Interviewer: The target is a PCRF domain-containing protein from Planctomycetota, possibly just one domain: MTATPVLDRQFLAMRAKLLELAADFDRLERSGELAAADPRLTQLEEAVATLRESGSQRAEKIQHVFSRDYDPQWRSQMNL

The starting antibody Fv, numbered sequentially along each chain, is: VH: EVQLVQSGAEVKKPGDSLKISCKGSGYTFTSYIIGWVRQKPGKGLEWMGIIYVGQSDTRYSPSSLGQVSISVDKSISTAYLQWSSLKASDTAMYYCARVRKGKILSSFSQDFDYWGQGTLVTVSS VL: QSVLTQPPSVSAAPGQKVTISCSGSNSNIGVYSVSWYQQLPETAPKLLIYEDNKRASGIPDRFSGSKSGTSATLGITGLQTGDEADYYCGTRDNSQRAGVFGTGTKVTVL

Computed backbone of the complex, before any changes:
Amino acid sequence: MTATPVLDRQFLAMRAKLLELAADFDRLERSGELAAADPRLTQLEEAVATLRESGSQRAEKIQHVFSRDYDPQWRSQMNL
Amino acid sequence: EVQLVQSGAEVKKPGDSLKISCKGSGYTFTSYIIGWVRQKPGKGLEWMGIIYVGQSDTRYSPSSLGQVSISVDKSISTAYLQWSSLKASDTAMYYCARVRKGKILSSFSQDFDYWGQGTLVTVSS
Amino acid sequence: QSVLTQPPSVSAAPGQKVTISCSGSNSNIGVYSVSWYQQLPETAPKLLIYEDNKRASGIPDRFSGSKSGTSATLGITGLQTGDEADYYCGTRDNSQRAGVFGTGTKVTVL
Repeated sequence: MTATPVLDRQFLAMRAKLLELAADFDRLERSGELAAADPRLTQLEEAVATLRESGSQRAEKIQHVFSRDYDPQWRSQMNL
Repeated sequence: EVQLVQSGAEVKKPGDSLKISCKGSGYTFTSYIIGWVRQKPGKGLEWMGIIYVGQSDTRYSPSSLGQVSISVDKSISTAYLQWSSLKASDTAMYYCARVRKGKILSSFSQDFDYWGQGTLVTVSS
Repeated sequence: QSVLTQPPSVSAAPGQKVTISCSGSNSNIGVYSVSWYQQLPETAPKLLIYEDNKRASGIPDRFSGSKSGTSATLGITGLQTGDEADYYCGTRDNSQRAGVFGTGTKVTVL
């Protein structure tokens, strides 16, 4: 009877996260801020697009979307 | 009227440095993204990179990363593409272009709505 | 470095229809909108179509765009000699974390 045991356990939590995220995007839309010209919104768009990909590497790819590890200029800006 | 006006053609030798420019007018320059697109002789368009003008934040294609530098001087509404050491393979037409404003979470592809006239760079060996 | 494949050329007589395909993947066309650019001889590219099927300002309705799955199509009806140009599809690609253009299609009016 439990052909989908992982989905059974995760469905309500996943639904809640999607509703919270949708509400955040609705607030951003209502704010009138233009999103296309801010790199953080590009990162959010890349992350959402990554969720639509198949496979088991979505979380790793999304972590990389937000990573700064290979930007040599961030070290000089942070005086590291 | 939105305009992107690029600096003039360049004839260079391998190893030379070069900085070409793209001046925007007719719109709020700091509110948009500027991209650079290369077209080698007889070849197609190649996306090189973009700059978020307001934040001075850049993104590069894998083939352009570490090969060129994109920058901006907001005080004169001008974006730049710069090489520290040109190669013969850098011979191309270089276009700047403005990214059209998209909508939040629209699967936006960052398409280019206005283009400069192009800067021909010739690197002779 | 293009991950978007287009036919190298298409041709037709004046007044006819041509279609130009753009073949991509789930990391680009499958998740991002597609744009189309016209490059007339010795000129800068010009935006024709954005958001898969919307015409840019001043573009006549004989230009149309569509998308299905991981492929996009540009249609040109009522072909005119002034339509002889190179045509490029464009989108973003998550694998490269960059914009990408198609390989380009030369349209010839016979």

How does it sit?

Designer: Every structure and outcome here is a computed prediction, not a laboratory measurement. Heavy I33, Y52, Q55 and D57 gather around target A37 to T42. Heavy I104 and L105 rest against target F25, while their loop's backbone hydrogen-bonds to E45. Light V31 and Y32 cover target A49, and light R92 and R97 form salt bridges with E46.

Interviewer: Should light Y32N be considered a downgrade?

Designer: Yes, a predicted downgrade. The tyrosine lies against target A49, and with asparagine the antibody has no reliable placement. A small polar side chain probably covers that nonpolar spot poorly.

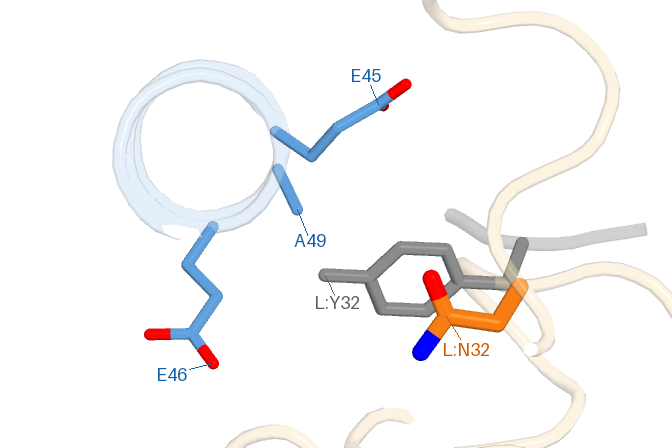
Light Y32N near target E45, E46 and A49, with the old side chain gray, the new one orange and target residues blue. Each close-up shows one of several predicted models, with close polar atoms joined by dashes; the text goes by what most predictions agree on, which may be fewer bonds.

Interviewer: Does light Y32R+R92W+N94T raise binding?

Designer: No, it lowers predicted binding sharply. The parent's contact with target A49, salt bridge to E46 and hydrogen bond to E53 are all disturbed together. No dependable pose emerges, and the blame cannot be divided.

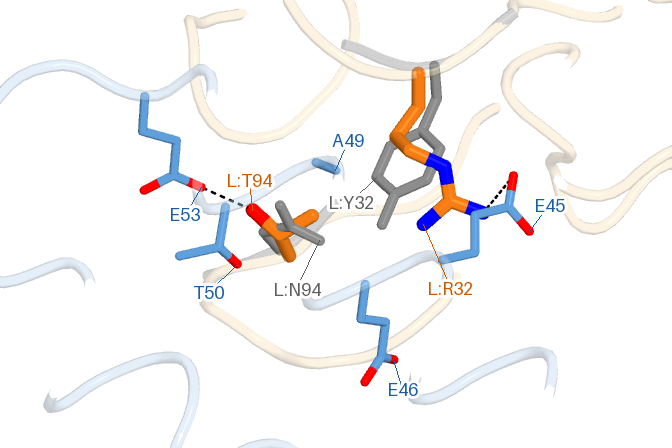
Light Y32R and N94T beside target E46, A49 and E53.

Interviewer: Is heavy R59N+K101S with light R97K worse than the parent?

Designer: Yes, it is predicted to be worse, with an uncertain pose. Both heavy residues only graze the target, whereas light R97 pairs with target E46 and hydrogen-bonds to the H64 and V65 backbone. Lysine may not reproduce that network, but it is not tested alone.

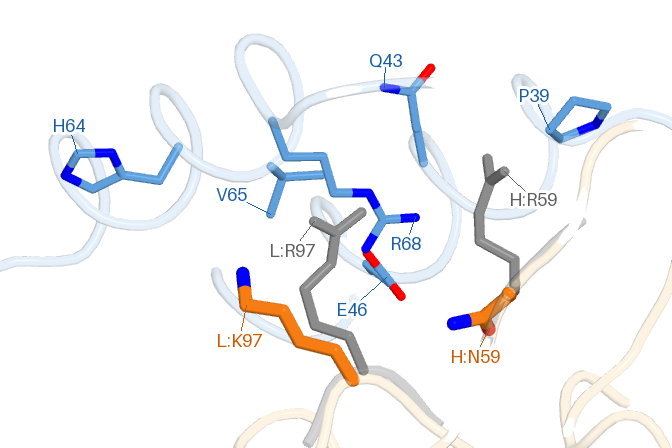
Light R97K and heavy R59N with target Q43, E46, H64 and V65.

Interviewer: Is heavy Y52K with light V31Y favourable or unfavourable?

Designer: Strongly unfavourable in the prediction, which finds no settled pose. Heavy Y52 lies along target A37 to P39 and hydrogen-bonds to T42, a combination lysine probably cannot match. Tyrosine at light 31 might also crowd target A49.

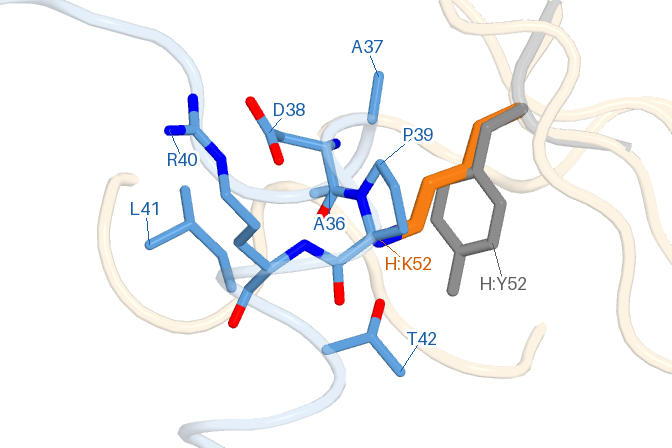
Heavy Y52K, laid onto the earlier pose, near target A37, D38, P39 and T42.

Interviewer: Would heavy G102P be a step down?

Designer: No, essentially a lateral move in the model. Glycine brushes target A36, and proline makes no lasting contact. Heavy S31 picks up A36 and heavy I104 reaches E29, but heavy Q110 loses its hydrogen bond to T42. The parent stays.

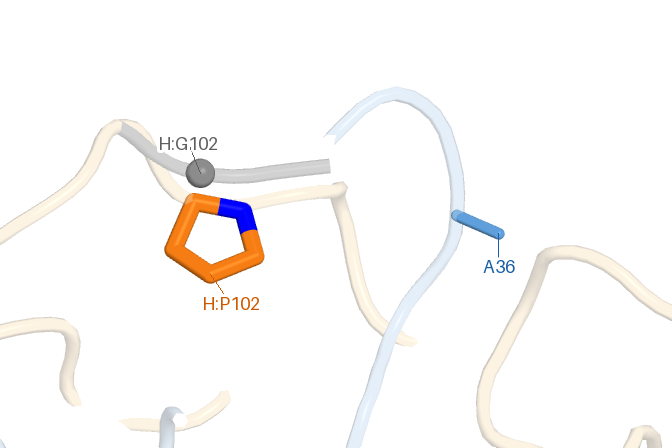
Heavy G102P beside target A36.

Interviewer: Does heavy L105F strengthen binding?

Designer: It does, by prediction, and becomes the parent. Phenylalanine keeps leucine's contacts with target F25 and V48 and the backbone hydrogen bond to E45, and now leans against E45 too. The broader ring probably fills this hydrophobic patch better. Heavy R59 also gains a salt bridge to target E46 and heavy K103 meets E29, although heavy Q110 releases T42.

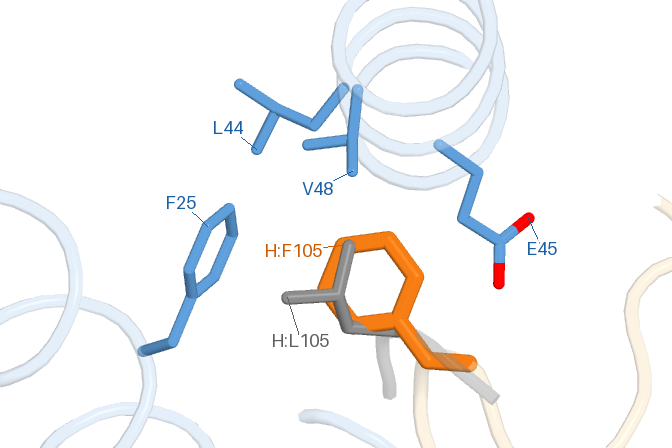
Heavy L105F against target F25, E45 and V48.

Interviewer: Is heavy Y52A with light Y32F+R97H a poorer binder?

Designer: Yes, the model ranks it lower and cannot place it securely. Alanine removes the ring against target D38 and P39 and the hydroxyl bonding to T42. Histidine, mostly uncharged, is a doubtful partner for E46. Light Y32 has little contact in this parent, though its share is unknown.

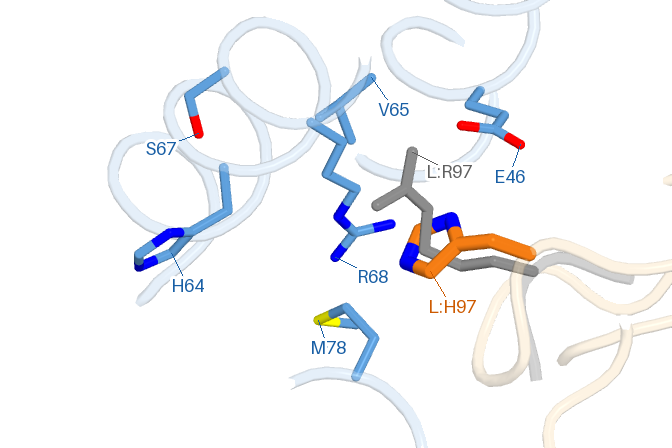
Light R97H near target E46, H64 and V65.

Interviewer: Does heavy Y52L+Q55Y+I104L help or hurt?

Designer: It hurts predicted binding. Heavy L52 keeps only target P39, losing D38 and the T42 hydrogen bond. Heavy Y55 spreads over A37 to P39, trading a hydrogen bond with the A37 backbone for one with D38, and heavy L104 adds E45. These gains apparently fail to compensate.

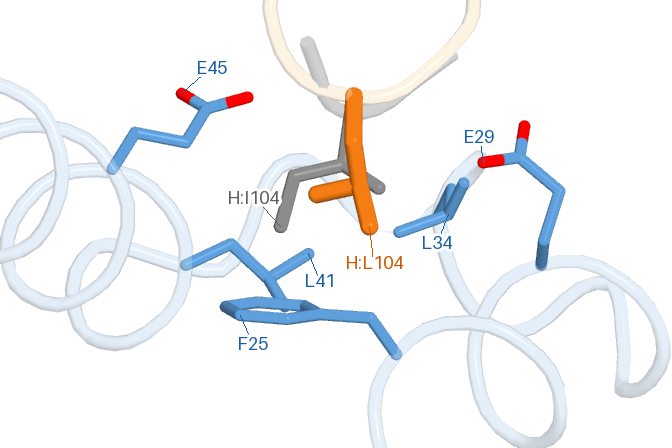
Heavy I104L among target F25, L34 and E45.

Interviewer: Should heavy K103R+I104F+F105D count as a downgrade?

Designer: Yes, a large predicted one, without a credible pose. In the parent these residues touch target E29, F25, L34, E45 and V48. Aspartate is my main suspect, since it puts negative charge on a hydrophobic patch beside E45, but the other mutations may contribute.

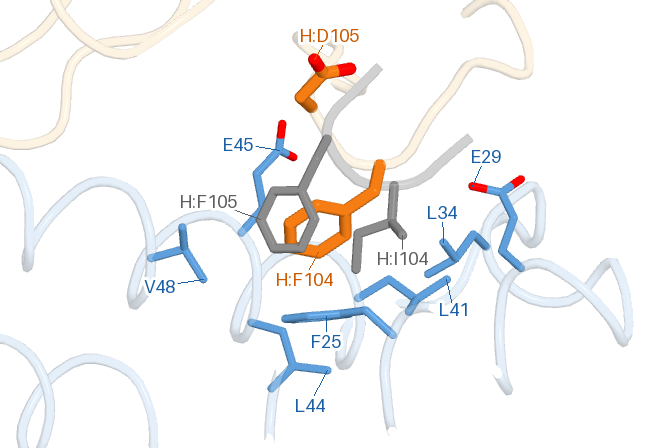
Heavy I104F and F105D with target F25, L34, E45 and V48.

Interviewer: Does heavy S31D+F105Y raise binding?

Designer: No, computed binding falls. Heavy 31 stays peripheral, but tyrosine at 105 leaves target F25, E45 and V48 and merely skims E29. Heavy K101 also loses a hydrogen bond to the A35 backbone. The patch may not accommodate a hydroxyl, though S31D confounds that reading.

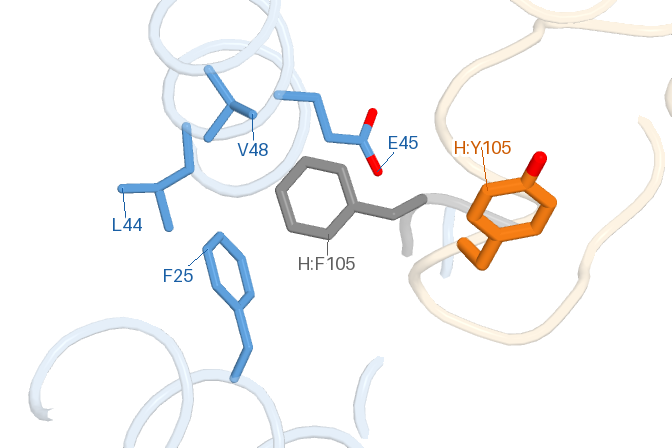
Heavy F105Y near target F25, E45 and V48.

Interviewer: Is heavy D57K+S109A worse than the parent?

Designer: No, it is predicted to be better and is carried forward. Lysine touches target P39 as aspartate does, and alanine just reaches T42, so direct contacts explain little. Nearby, heavy I104 exchanges F25 for L44 and a backbone hydrogen bond with L34, heavy F108 gains A36, and heavy K101 leaves A35. Neither mutation can take sole credit.

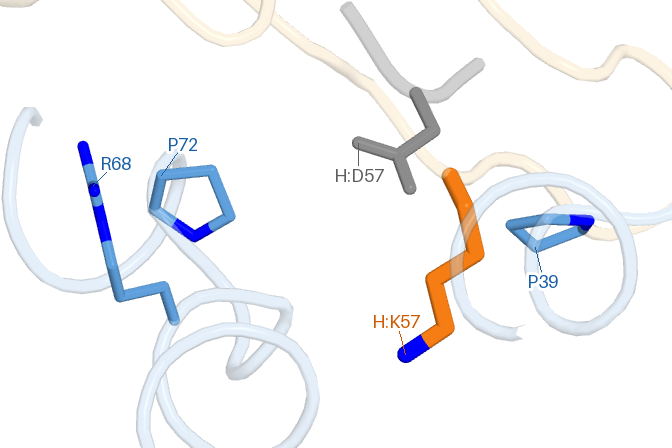
Heavy D57K with target P39, R68 and P72.

Interviewer: Is heavy F108L favourable or unfavourable?

Designer: Unfavourable, as modelled. Phenylalanine spans target A36, L41 and T42, while leucine reaches only E45. Heavy I104 returns to F25, losing L44 and its hydrogen bond with L34. In this parent, the ring seems to help seat the loop.

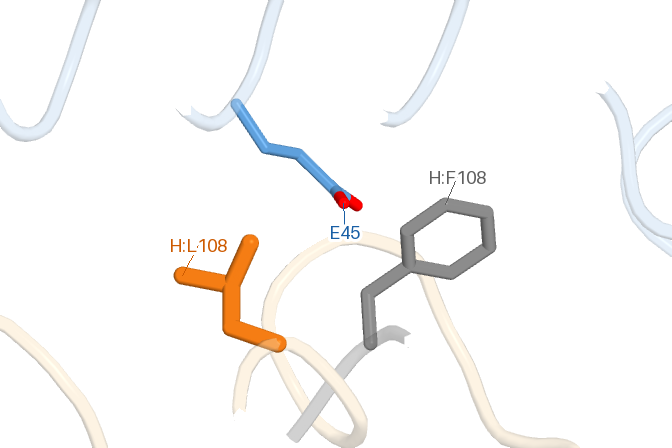
Heavy F108L near target E45, with the old binder laid onto the new pose.

Interviewer: Is heavy K101P+F105L with light R92W a step down?

Designer: Yes, a steep one in the prediction. Heavy 101 gives up only a faint contact. Heavy L105 stays on the hydrophobic patch but lacks the backbone hydrogen bond to target E45. Light 92 swaps its salt bridge, now with E45, for contact with T42 and a hydrogen bond to E46. Heavy K103 and I104 lose links to E29 and L34, suggesting a displaced loop.

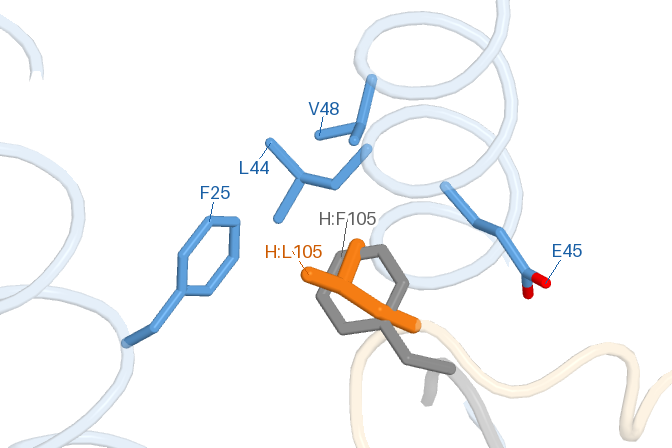
Heavy F105L beside target F25, E45 and V48.

Interviewer: Does heavy S107G+F108L with light R92F improve binding?

Designer: It does in the model, giving a new parent. Heavy 107 goes from no stable contact to a backbone hydrogen bond with target E45. Heavy L108 makes one too, and touches L41 and E45. Light F92 rests against E46 in place of the E45 salt bridge, and light N94 bonds to T50, while some heavy contacts with E29 and L34 go. Since F108L alone ranks worse, its companions evidently matter. Perhaps glycine lets the backbone turn toward E45.

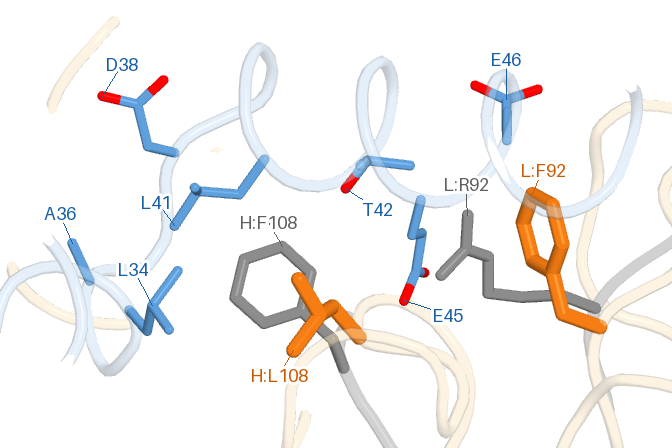
Heavy F108L and light R92F with target L41, T42, E45 and E46.

Interviewer: Is heavy K101R+F105L+L108F a weaker binder?

Designer: Yes, it is expected to be much weaker. Heavy R101 gains a hydrogen bond to the target A35 backbone, but heavy L105 no longer leans on E45, and heavy F108 loses L41 and its backbone bond to E45. The best residue at 108 may depend on its neighbours.

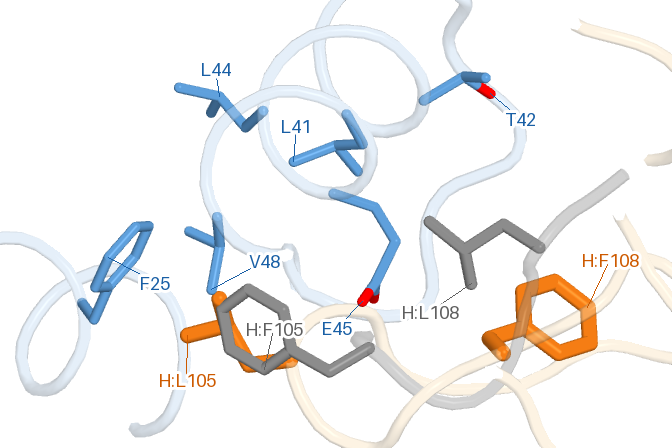
Heavy F105L and L108F around target F25, L41, E45 and V48.

Interviewer: Does heavy R59S help or hurt?

Designer: It hurts badly in the prediction, leaving no trustworthy pose. Arginine forms a salt bridge with target E46, and serine is short and uncharged. As the only mutation, it points to that pairing as an anchor.

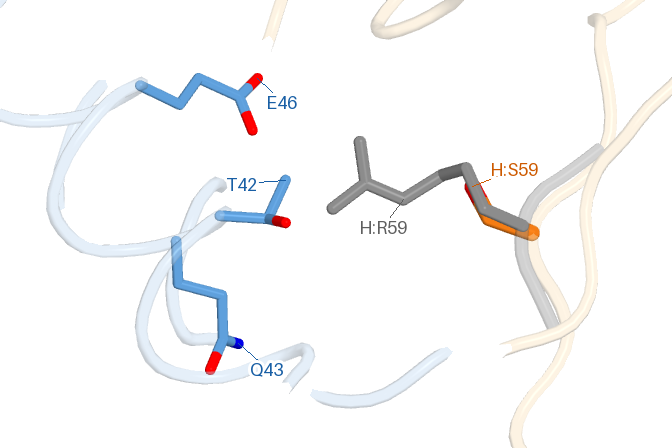
Heavy R59S near target T42, Q43 and E46.

Interviewer: Should heavy I33N+R59Q with light R97N be considered a downgrade?

Designer: Yes, a large computed downgrade, with the pose unresolved. Heavy I33, against target A37, turns polar, and the arginines pairing with E46 become neutral amides. That fits a need for positive charge there, without isolating it.

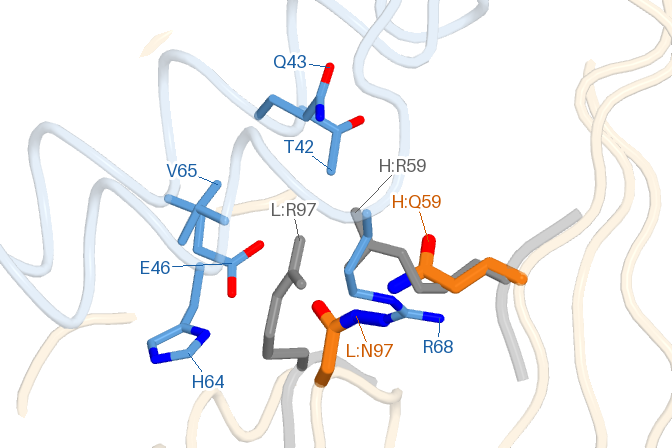
Light R97N and heavy R59Q around target E46 and V65.

Interviewer: Which design comes out best overall?

Designer: The one carrying heavy D57K+L105F+S107G+F108L+S109A and light R92F. Its predicted binding is far better than the start's, with moderate confidence in the interface. Its sequence is: VH: EVQLVQSGAEVKKPGDSLKISCKGSGYTFTSYIIGWVRQKPGKGLEWMGIIYVGQSKTRYSPSSLGQVSISVDKSISTAYLQWSSLKASDTAMYYCARVRKGKIFSGLAQDFDYWGQGTLVTVSS VL: QSVLTQPPSVSAAPGQKVTISCSGSNSNIGVYSVSWYQQLPETAPKLLIYEDNKRASGIPDRFSGSKSGTSATLGITGLQTGDEADYYCGTFDNSQRAGVFGTGTKVTVL

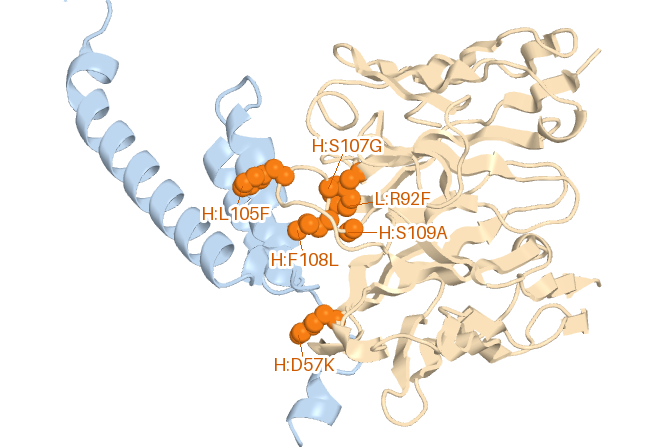
The final complex, with the target pale blue, the binder pale orange and side chains that differ from the start as orange spheres.

Interviewer: What does this target want from a binder?

Designer: The predictions favour phenylalanine at heavy 105 against target F25 and V48, with hydrophobic heavy I104 and L108 over L41. Target E45 takes hydrogen bonds from that loop's backbone, and leucine at 108 is favoured only alongside heavy G107 and light F92. Target E46 suits arginines at heavy 59 and light 97, and the D38 to T42 stretch suits tyrosine at heavy 52. The support for heavy Y52 and light R97 comes only from combined mutations.

The predictions argue against removing the charge at heavy 59, putting asparagine at light 32 and, less cleanly, placing polar or acidic groups at heavy 105.